# A nanobody interface with 5-hydroxyisourate hydrolase

Target, 5-hydroxyisourate hydrolase: MGSEAKHDPKTATLSSHVLDTSLGTPGKALSMKLFVQNEDGSYKALSSHKTNSDGRVKGFPTLVAGVYKLVFDTDGYYKAMNTECFYPECSVVFRTKLGEHYHVPLLVSPFGYTTYRGS

Starting nanobody, numbered sequentially like the target: EVQLVESGGGLVQPGGSLRLSCAASGFTFSIGVMAWFRQAPGKEREGVSGIFLNNGATYYADSVKGRFTISSDNAKNTVYLQMNSLRPEDTAVYYCARFTIVFRPGKDPEIKSYWGKGTLVTVSS

In silico complex, binder last:
């Protein structure tokens, strides 16, 4: 996988980036899991990841069109810092279309979070 | 150019109140996080409170919960920190900050962080 993204028209691609707003720094070493939604509405686990020192995850599998969920282990992250977190986890459910790339960021604090498709 | 300008610091007695303001310019005041940090002499800078601009969710450090309130006035591009029941240990330079993550096609995501110059709060008898 080179540094330049190639948009295969038969797949979708994903990236994520975590910022810890309570510290003003990347949310490094934060675990997350990626799920795909089945036709019955349940979720099947696809992969597990941990953010690097820059708060990024690289190496998500390529996806097909569908509905996906990213689950961020925010409780585990803050517990490692002896900080109480209101959220046992934070999740983002999103849709994909073939041939597109999706950035799913998380700006997080112990009692609030936001996500958006950045620009 | 993003600019953050704090005001409202000063000398106050223990048990007193102050309201800090952070006037923001140079960006759309609808996404990202605005936050207050403080740094006491000889200590590392620590987070005090933050507000998520898109939904109004707030965060408070345990040491200030119940005493400090963050709020925003999006029409004025301003964030406030109402500080009540002040204690000597609240003495610090208070900084306003803005955080966001920006994505550009073909590039890695970037954290954008901006800081004001700070306003001094002294709590002393």
């Amino acid at each position: 996988m080179g540094s330049e993204a190639k948009h295969d028209p038969k797949t979708a691609t994903l990236s994520s980036h975590v910022l810890d707003t309570s510290l003003g720094t990347p949310g490094k070493a934060l675990s997350m899991k990626l799920f795909v939604q089945n036709e019955d509405g349940s979720y099947k686990a696809l992969s597990s990841h941990k953010t690097n020192s820059d708060g990024r995850v690289k190496g998500f599998p390529t996806l097909v069109a569908g509905v996906y969920k990213l689950v961020f282990d925010t409780d585990g992250y803050y517990k490692a810092m002896n900080t109480e977190c209101f959220y046992p986890e934070c999740s983002v459910v999103f849709r994909t279309k073939l041939g597109e790339h999706y950035h799913v960021p998380l700006l997080v604090s112990p009692f609030g979070y936001t996500t958006y498709r950045g620009s | 150019e993003v600019q953050l300008v704090e005001s409202g610091g000063g000398l106050v007695q223990p048990g007193g109140s102050l309201r800090l303001s952070c006037a923001a310019s140079g960006f759309t005041f609808s996404i990202g996080v605005m936050a207050w940090f403080r740094q006491a002499p000889g200590k590392e800078r620590e987070g005090v409170s933050g507000i998520f601009l898109n939904n109004g969710a707030t965060y408070y450090a345990d040491s200030v919960k119940g005493r400090f309130t963050i709020s925003s006035d999006n029409a004025k591009n301003t964030v406030y920190l109402q500080m009540n029941s002040l204690r000597p240990e609240d003495t610090a330079v208070y900084y306003c900050a803005r955080f966001t993550i920006v994505f550009r096609p073909g590039k890695d995501p970037e954290i954008k962080s901006y800081w004001g110059k700070g306003t001094l709060v002294t709590v002393s008898s």

All structures and effects on binding described here come from calculation, and none is measured.

## CDR2 and the nonpolar side chains of CDR3

The first variant, F52Q/Y59T, replaces two aromatic residues in the binder's CDR2. Phe52 lies across target Leu107, Val108, Ser109, Gly112, Tyr113 and Thr114, while Tyr59 meets target Ser22 and Ser109. The pair is predicted to impair binding, and the starting design remains the parent sequence. No reliable binding arrangement emerges. Smaller polar side chains probably cover this surface less well, though the two effects cannot be separated.

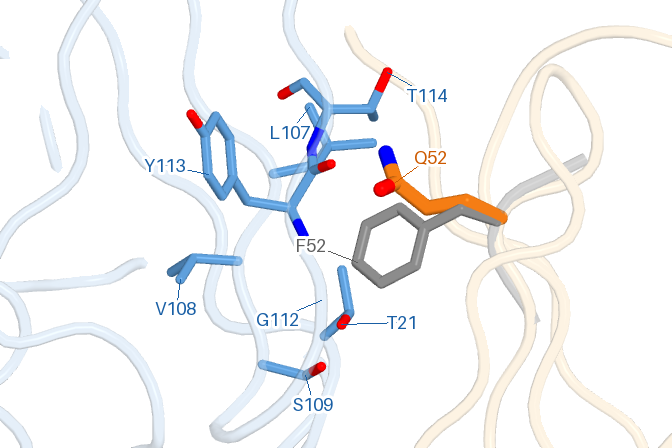
F52Q, overlaid on the earlier pose, with the old side chain in gray, the new one in orange and target residues including Leu107, Ser109 and Tyr113 in blue. Only one of the repeated predictions is pictured each time, with dashes for its possible hydrogen bonds; the text follows the consensus of the predictions, so the two can differ.

F99I changes a CDR3 ring that rests against target Leu19, Thr21 and Gly24. The calculation disfavors it, and Phe99 stays. The complex cannot be modelled with confidence, which suggests that a branched hydrophobic group is no substitute for a flat ring here.

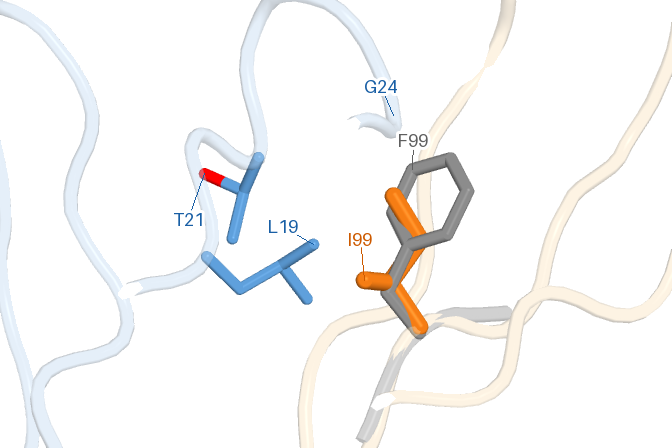
F99I with target Leu19, Thr21 and Gly24.

I111K puts a charge in place of a CDR3 side chain that contacts target His17, Leu19 and Pro26. This variant is a poorer predicted binder and is set aside. Its placement is uncertain, but lysine would plausibly pay a price for shedding water beside these largely nonpolar neighbors.

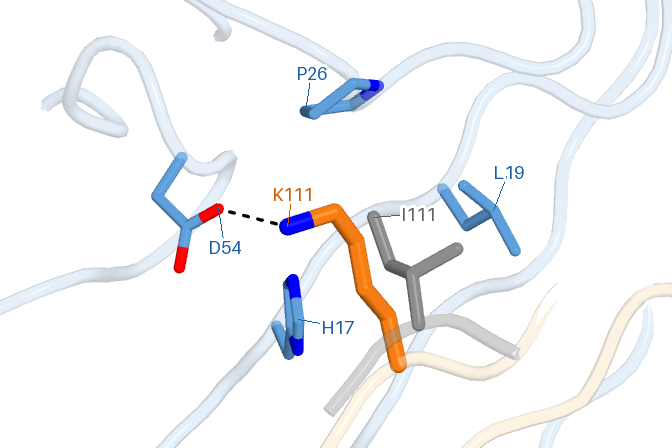
I111K with target His17, Leu19, Pro26 and Asp54.

## The middle of the CDR3 loop

Binder Pro109 touches target His17 and makes a backbone hydrogen bond to target Arg56. The substitution P109H is predicted to improve binding greatly and enters the parent sequence. His109 sits against target His103, bonds to it through its own backbone, and offers a side-chain hydrogen bond to the backbone of target Gly118.

Other contacts shift too. Binder Phe37, Ile101 and Asp108 gain contacts with target Gly24, Tyr116 and Ser15, respectively, while binder Phe52, Asn54 and Ile101 lose those with target Leu107, Thr114 and His17. Removing proline may let the loop settle differently, with the polar ring securing the target's C-terminal tail.

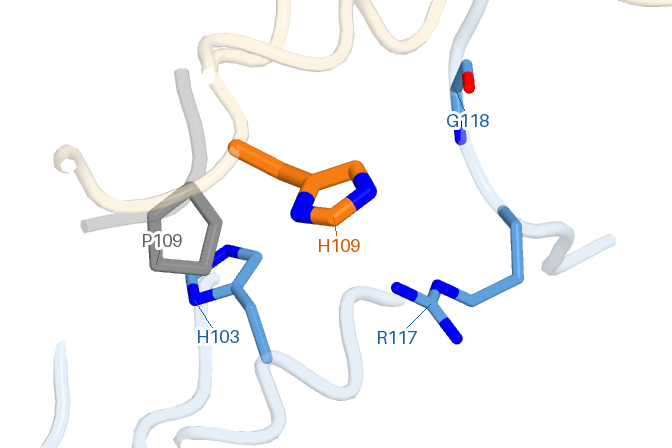
P109H with target His103, Arg117 and Gly118, the old binder overlaid on the new pose.

G106N adds a side chain where the binder has no persistent target contact. Predicted binding is essentially unchanged, so Gly106 is retained. Asn106 only grazes target Lys6, apparently too little to matter.

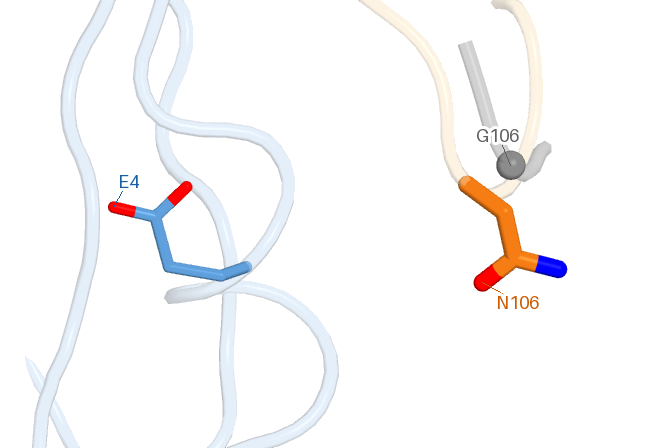
G106N with target Glu4.

F103D exchanges a binder ring, now lying against target Gly118 and Ser119, for a small acid. The calculation is indifferent, and the parent sequence stands. Asp103 still reaches Gly118, although the salt bridge from binder Glu110 to target Arg56 disappears. The ring seems to contribute little.

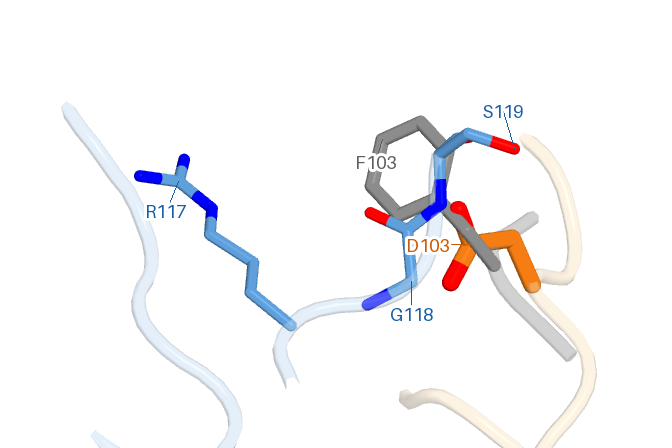
F103D with target Arg117, Gly118 and Ser119.

## Around target Tyr116, Leu19 and Thr114

I31L/T100L alters two binder neighbors of target Tyr116: Ile31 in CDR1 leans against it, and Thr100 in CDR3 hydrogen-bonds to it. The variant is disfavored by the calculation and is dropped. Leu31 keeps its contact, but Leu100 merely brushes target Leu107 and Tyr116. Binder Phe52 and Asn54 recover some contacts, while Val33, Ile101 and Asp108 lose others. The missing hydrogen bond at position 100 is a plausible cause, though neither substitution is tested alone.

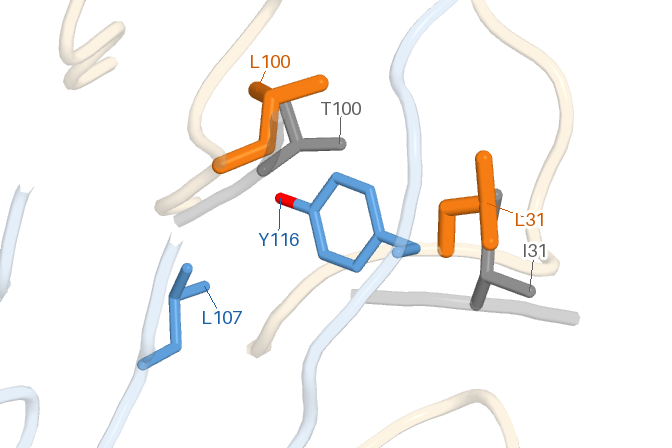
I31L/T100L with target Leu107 and Tyr116.

F99Y adds a hydroxyl to the binder ring that meets target Leu19, Thr21 and Gly24. It is predicted to impair binding severely and is not kept. The model gives no dependable arrangement. Taken with F99I, this suggests a snug site that suits a plain aromatic ring and leaves no room or partner for a hydroxyl.

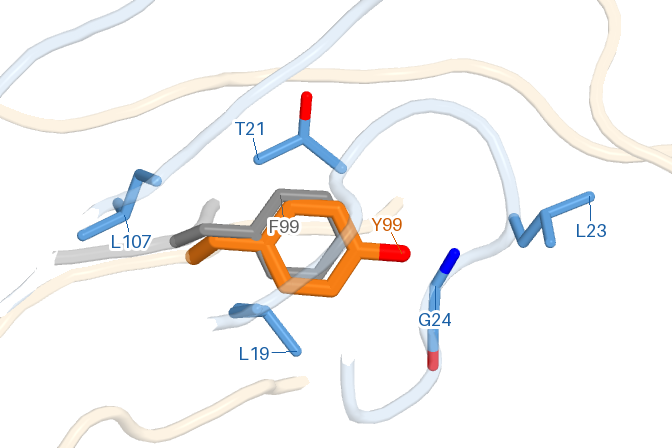
F99Y with target Leu19, Thr21, Leu23, Gly24 and Leu107.

I31F, on its own, enlarges the binder side chain beside target Tyr116. The result is a poorer predicted binder, so Ile31 remains. Phe31 still contacts Tyr116, but the hydrogen bond from binder Thr100 to that tyrosine is lost. The larger ring may disturb the bond's geometry, and the same bond is absent in I31L/T100L.

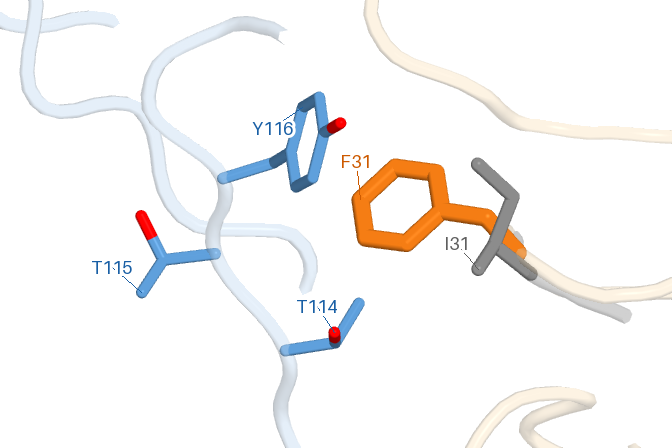
I31F with target Thr114, Thr115 and Tyr116.

N54Y replaces a CDR2 residue that now makes only glancing contact with target Thr114. The calculation strongly disfavors it, and Asn54 stays. No trustworthy complex is obtained. So light a contact does not explain the size of the effect, although tyrosine might crowd the interface or distort the loop.

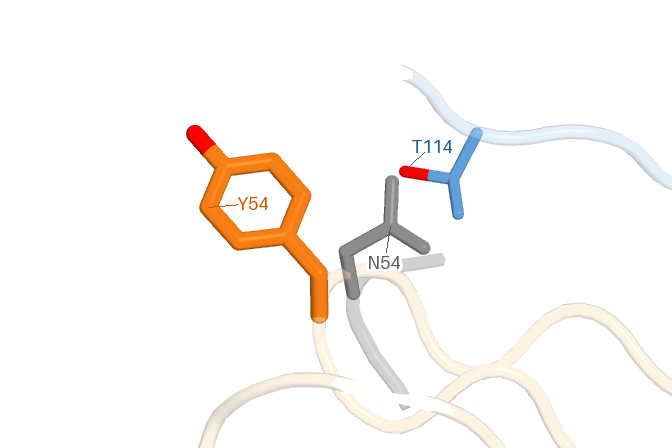
N54Y with target Thr114.

## CDR3 along the target's strands and tail

F103G removes the binder side chain next to target Gly118 and Ser119 altogether. Predicted binding is about the same, and the substitution is not carried forward. Gly103 hardly reaches either residue, reinforcing the inference that the ring is dispensable.

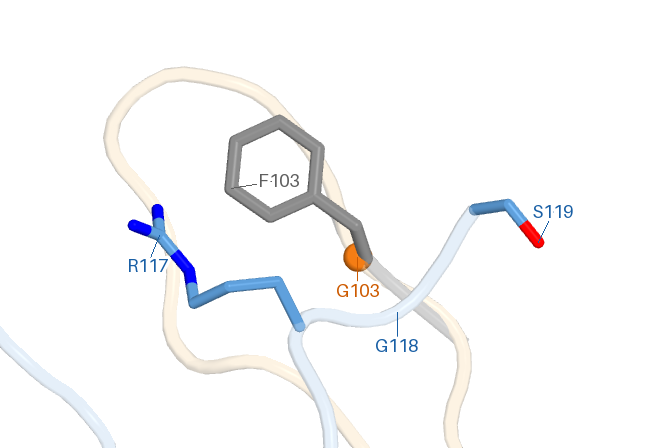
F103G with target Arg117, Gly118 and Ser119.

T100D/F103N changes both the binder's hydrogen-bond partner for target Tyr116 and the ring beside target Gly118 and Ser119. This variant is a better predicted binder and becomes the parent sequence. Asp100 preserves the bond to Tyr116, and Asn103 contacts Gly118. A carboxylate may accept the tyrosine's hydrogen bond more strongly than threonine does. That would fit the tolerance seen at position 103, but the gain belongs to the pair, since neither substitution is isolated.

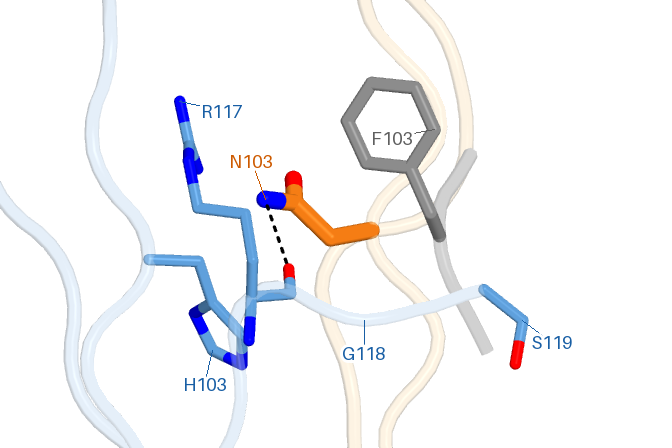
F103N with target His103, Arg117, Gly118 and Ser119.

Binder Ile111 now makes a backbone hydrogen bond to target His17 and nestles among target His17, Val18, Leu19, Pro105 and Leu107. Shortening it with I111V leaves predicted binding much as it is, so isoleucine is retained. Val111 keeps the bond and the contacts with His17, Leu19 and Leu107, while binder Phe99 also reaches Leu107. Given the earlier lysine result, nonpolar character appears to matter more than exact size.

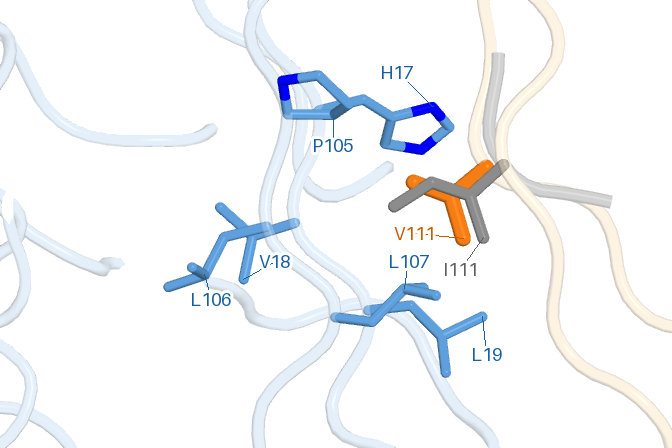
I111V with target His17, Val18, Leu19, Pro105 and Leu107.

R104V replaces a binder arginine that has no lasting contact with the target. It is predicted to improve binding and joins the parent sequence. Val104 makes no consistent contact either, so any explanation is indirect. Binder His109 leaves target His103 and hydrogen-bonds to target Arg117 and the Gly118 backbone. Binder Phe99 gains target Leu107, while binder Ile101 loses its contacts with target Gly118 and Ser119. Valine may bias the loop's shape, or removing a positive charge may ease the approach to Arg117.

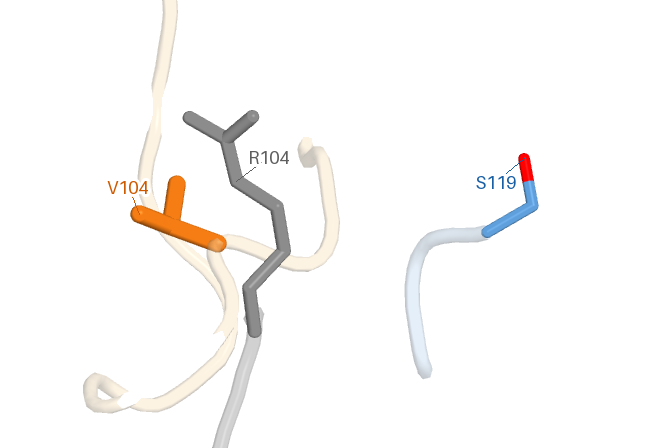
R104V with target Ser119.

H109G removes the binder ring that lies against target Arg117 and Gly118 and hydrogen-bonds to both. The variant is disfavored by the calculation, and His109 stays. Gly109 makes only a backbone bond to target Arg56, as proline did. Binder Ile101, Asn103 and Asp108 pick up contacts, while Phe99 loses target Leu107. Flexibility alone therefore seems unable to supply what histidine provides.

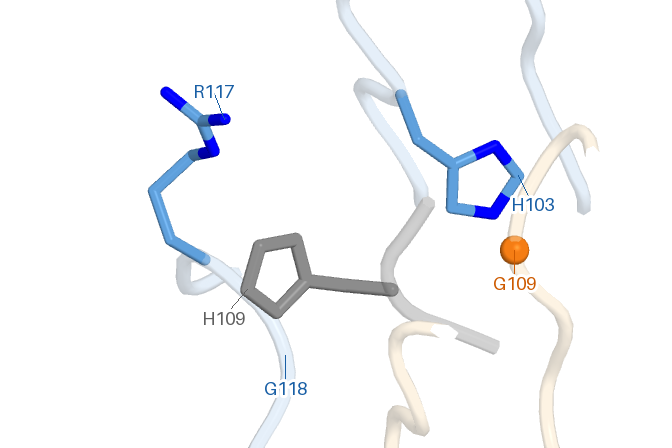
H109G with target His103, Arg117 and Gly118.

H109L replaces the same binder histidine, the partner of target Arg117 and Gly118, with a nonpolar residue of similar size. It is a far poorer predicted binder and is discarded. Leu109 fits against target His103, Arg117 and Gly118 and makes a backbone bond to His103, but its side chain cannot hydrogen-bond. It may cover polar groups without satisfying them, which could explain why it fares worse than glycine.

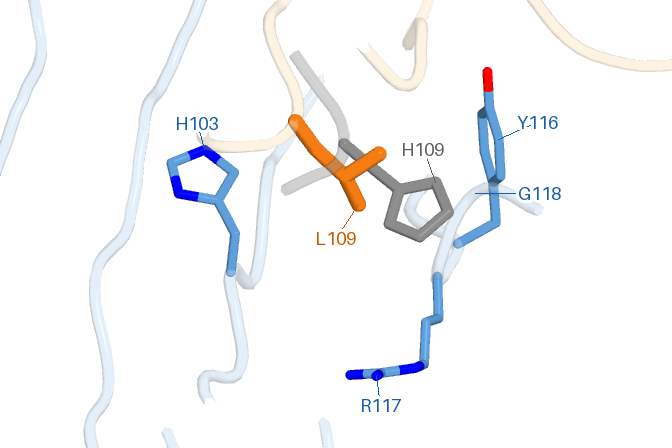
H109L with target His103, Tyr116, Arg117 and Gly118.

## The interface as a whole

The best design carries T100D/F103N/R104V/P109H. It is a far better predicted binder than the starting nanobody, and its interface is modelled with confidence.

Final sequence: EVQLVESGGGLVQPGGSLRLSCAASGFTFSIGVMAWFRQAPGKEREGVSGIFLNNGATYYADSVKGRFTISSDNAKNTVYLQMNSLRPEDTAVYYCARFDIVNVPGKDHEIKSYWGKGTLVTVSS

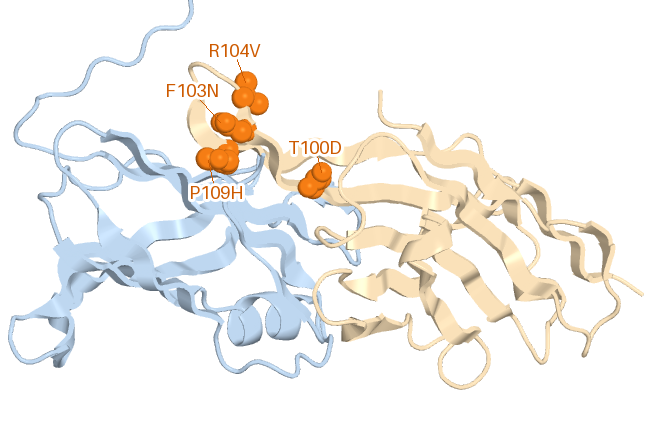
The final complex, with the target in pale blue, the binder in pale orange and the side chains that differ from the start as orange spheres.

The predictions favor nonpolar side chains over the target surface formed by Leu19, Pro105 and Leu107. Binder position 99 does best with phenylalanine, position 111 accepts isoleucine or valine, and Ile101 extends the coverage toward target Tyr116. Binder Phe52 and Tyr59 cover the region around target Ser109 and appear worth keeping, at least as a pair. Binder Val33 and Phe37, never varied, meet the target loop from Thr21 to Gly24.

Along the target's tail, the calculation prefers polar partners: histidine at binder position 109 for Arg117 and the Gly118 backbone, and a hydrogen-bonding residue such as Asp100 for Tyr116. Binder Asp108 and Glu110 add modelled salt bridges to target Arg117 and Arg56, respectively. Valine is favored over arginine at binder position 104 despite making no steady contact, while positions 103 and 106 tolerate the substitutions tried.

The binder changes that the predictions advise against are lysine at 111, isoleucine or tyrosine at 99, bulky aromatics at 31 or 54, proline, glycine or leucine at 109, and the paired substitutions F52Q/Y59T and I31L/T100L.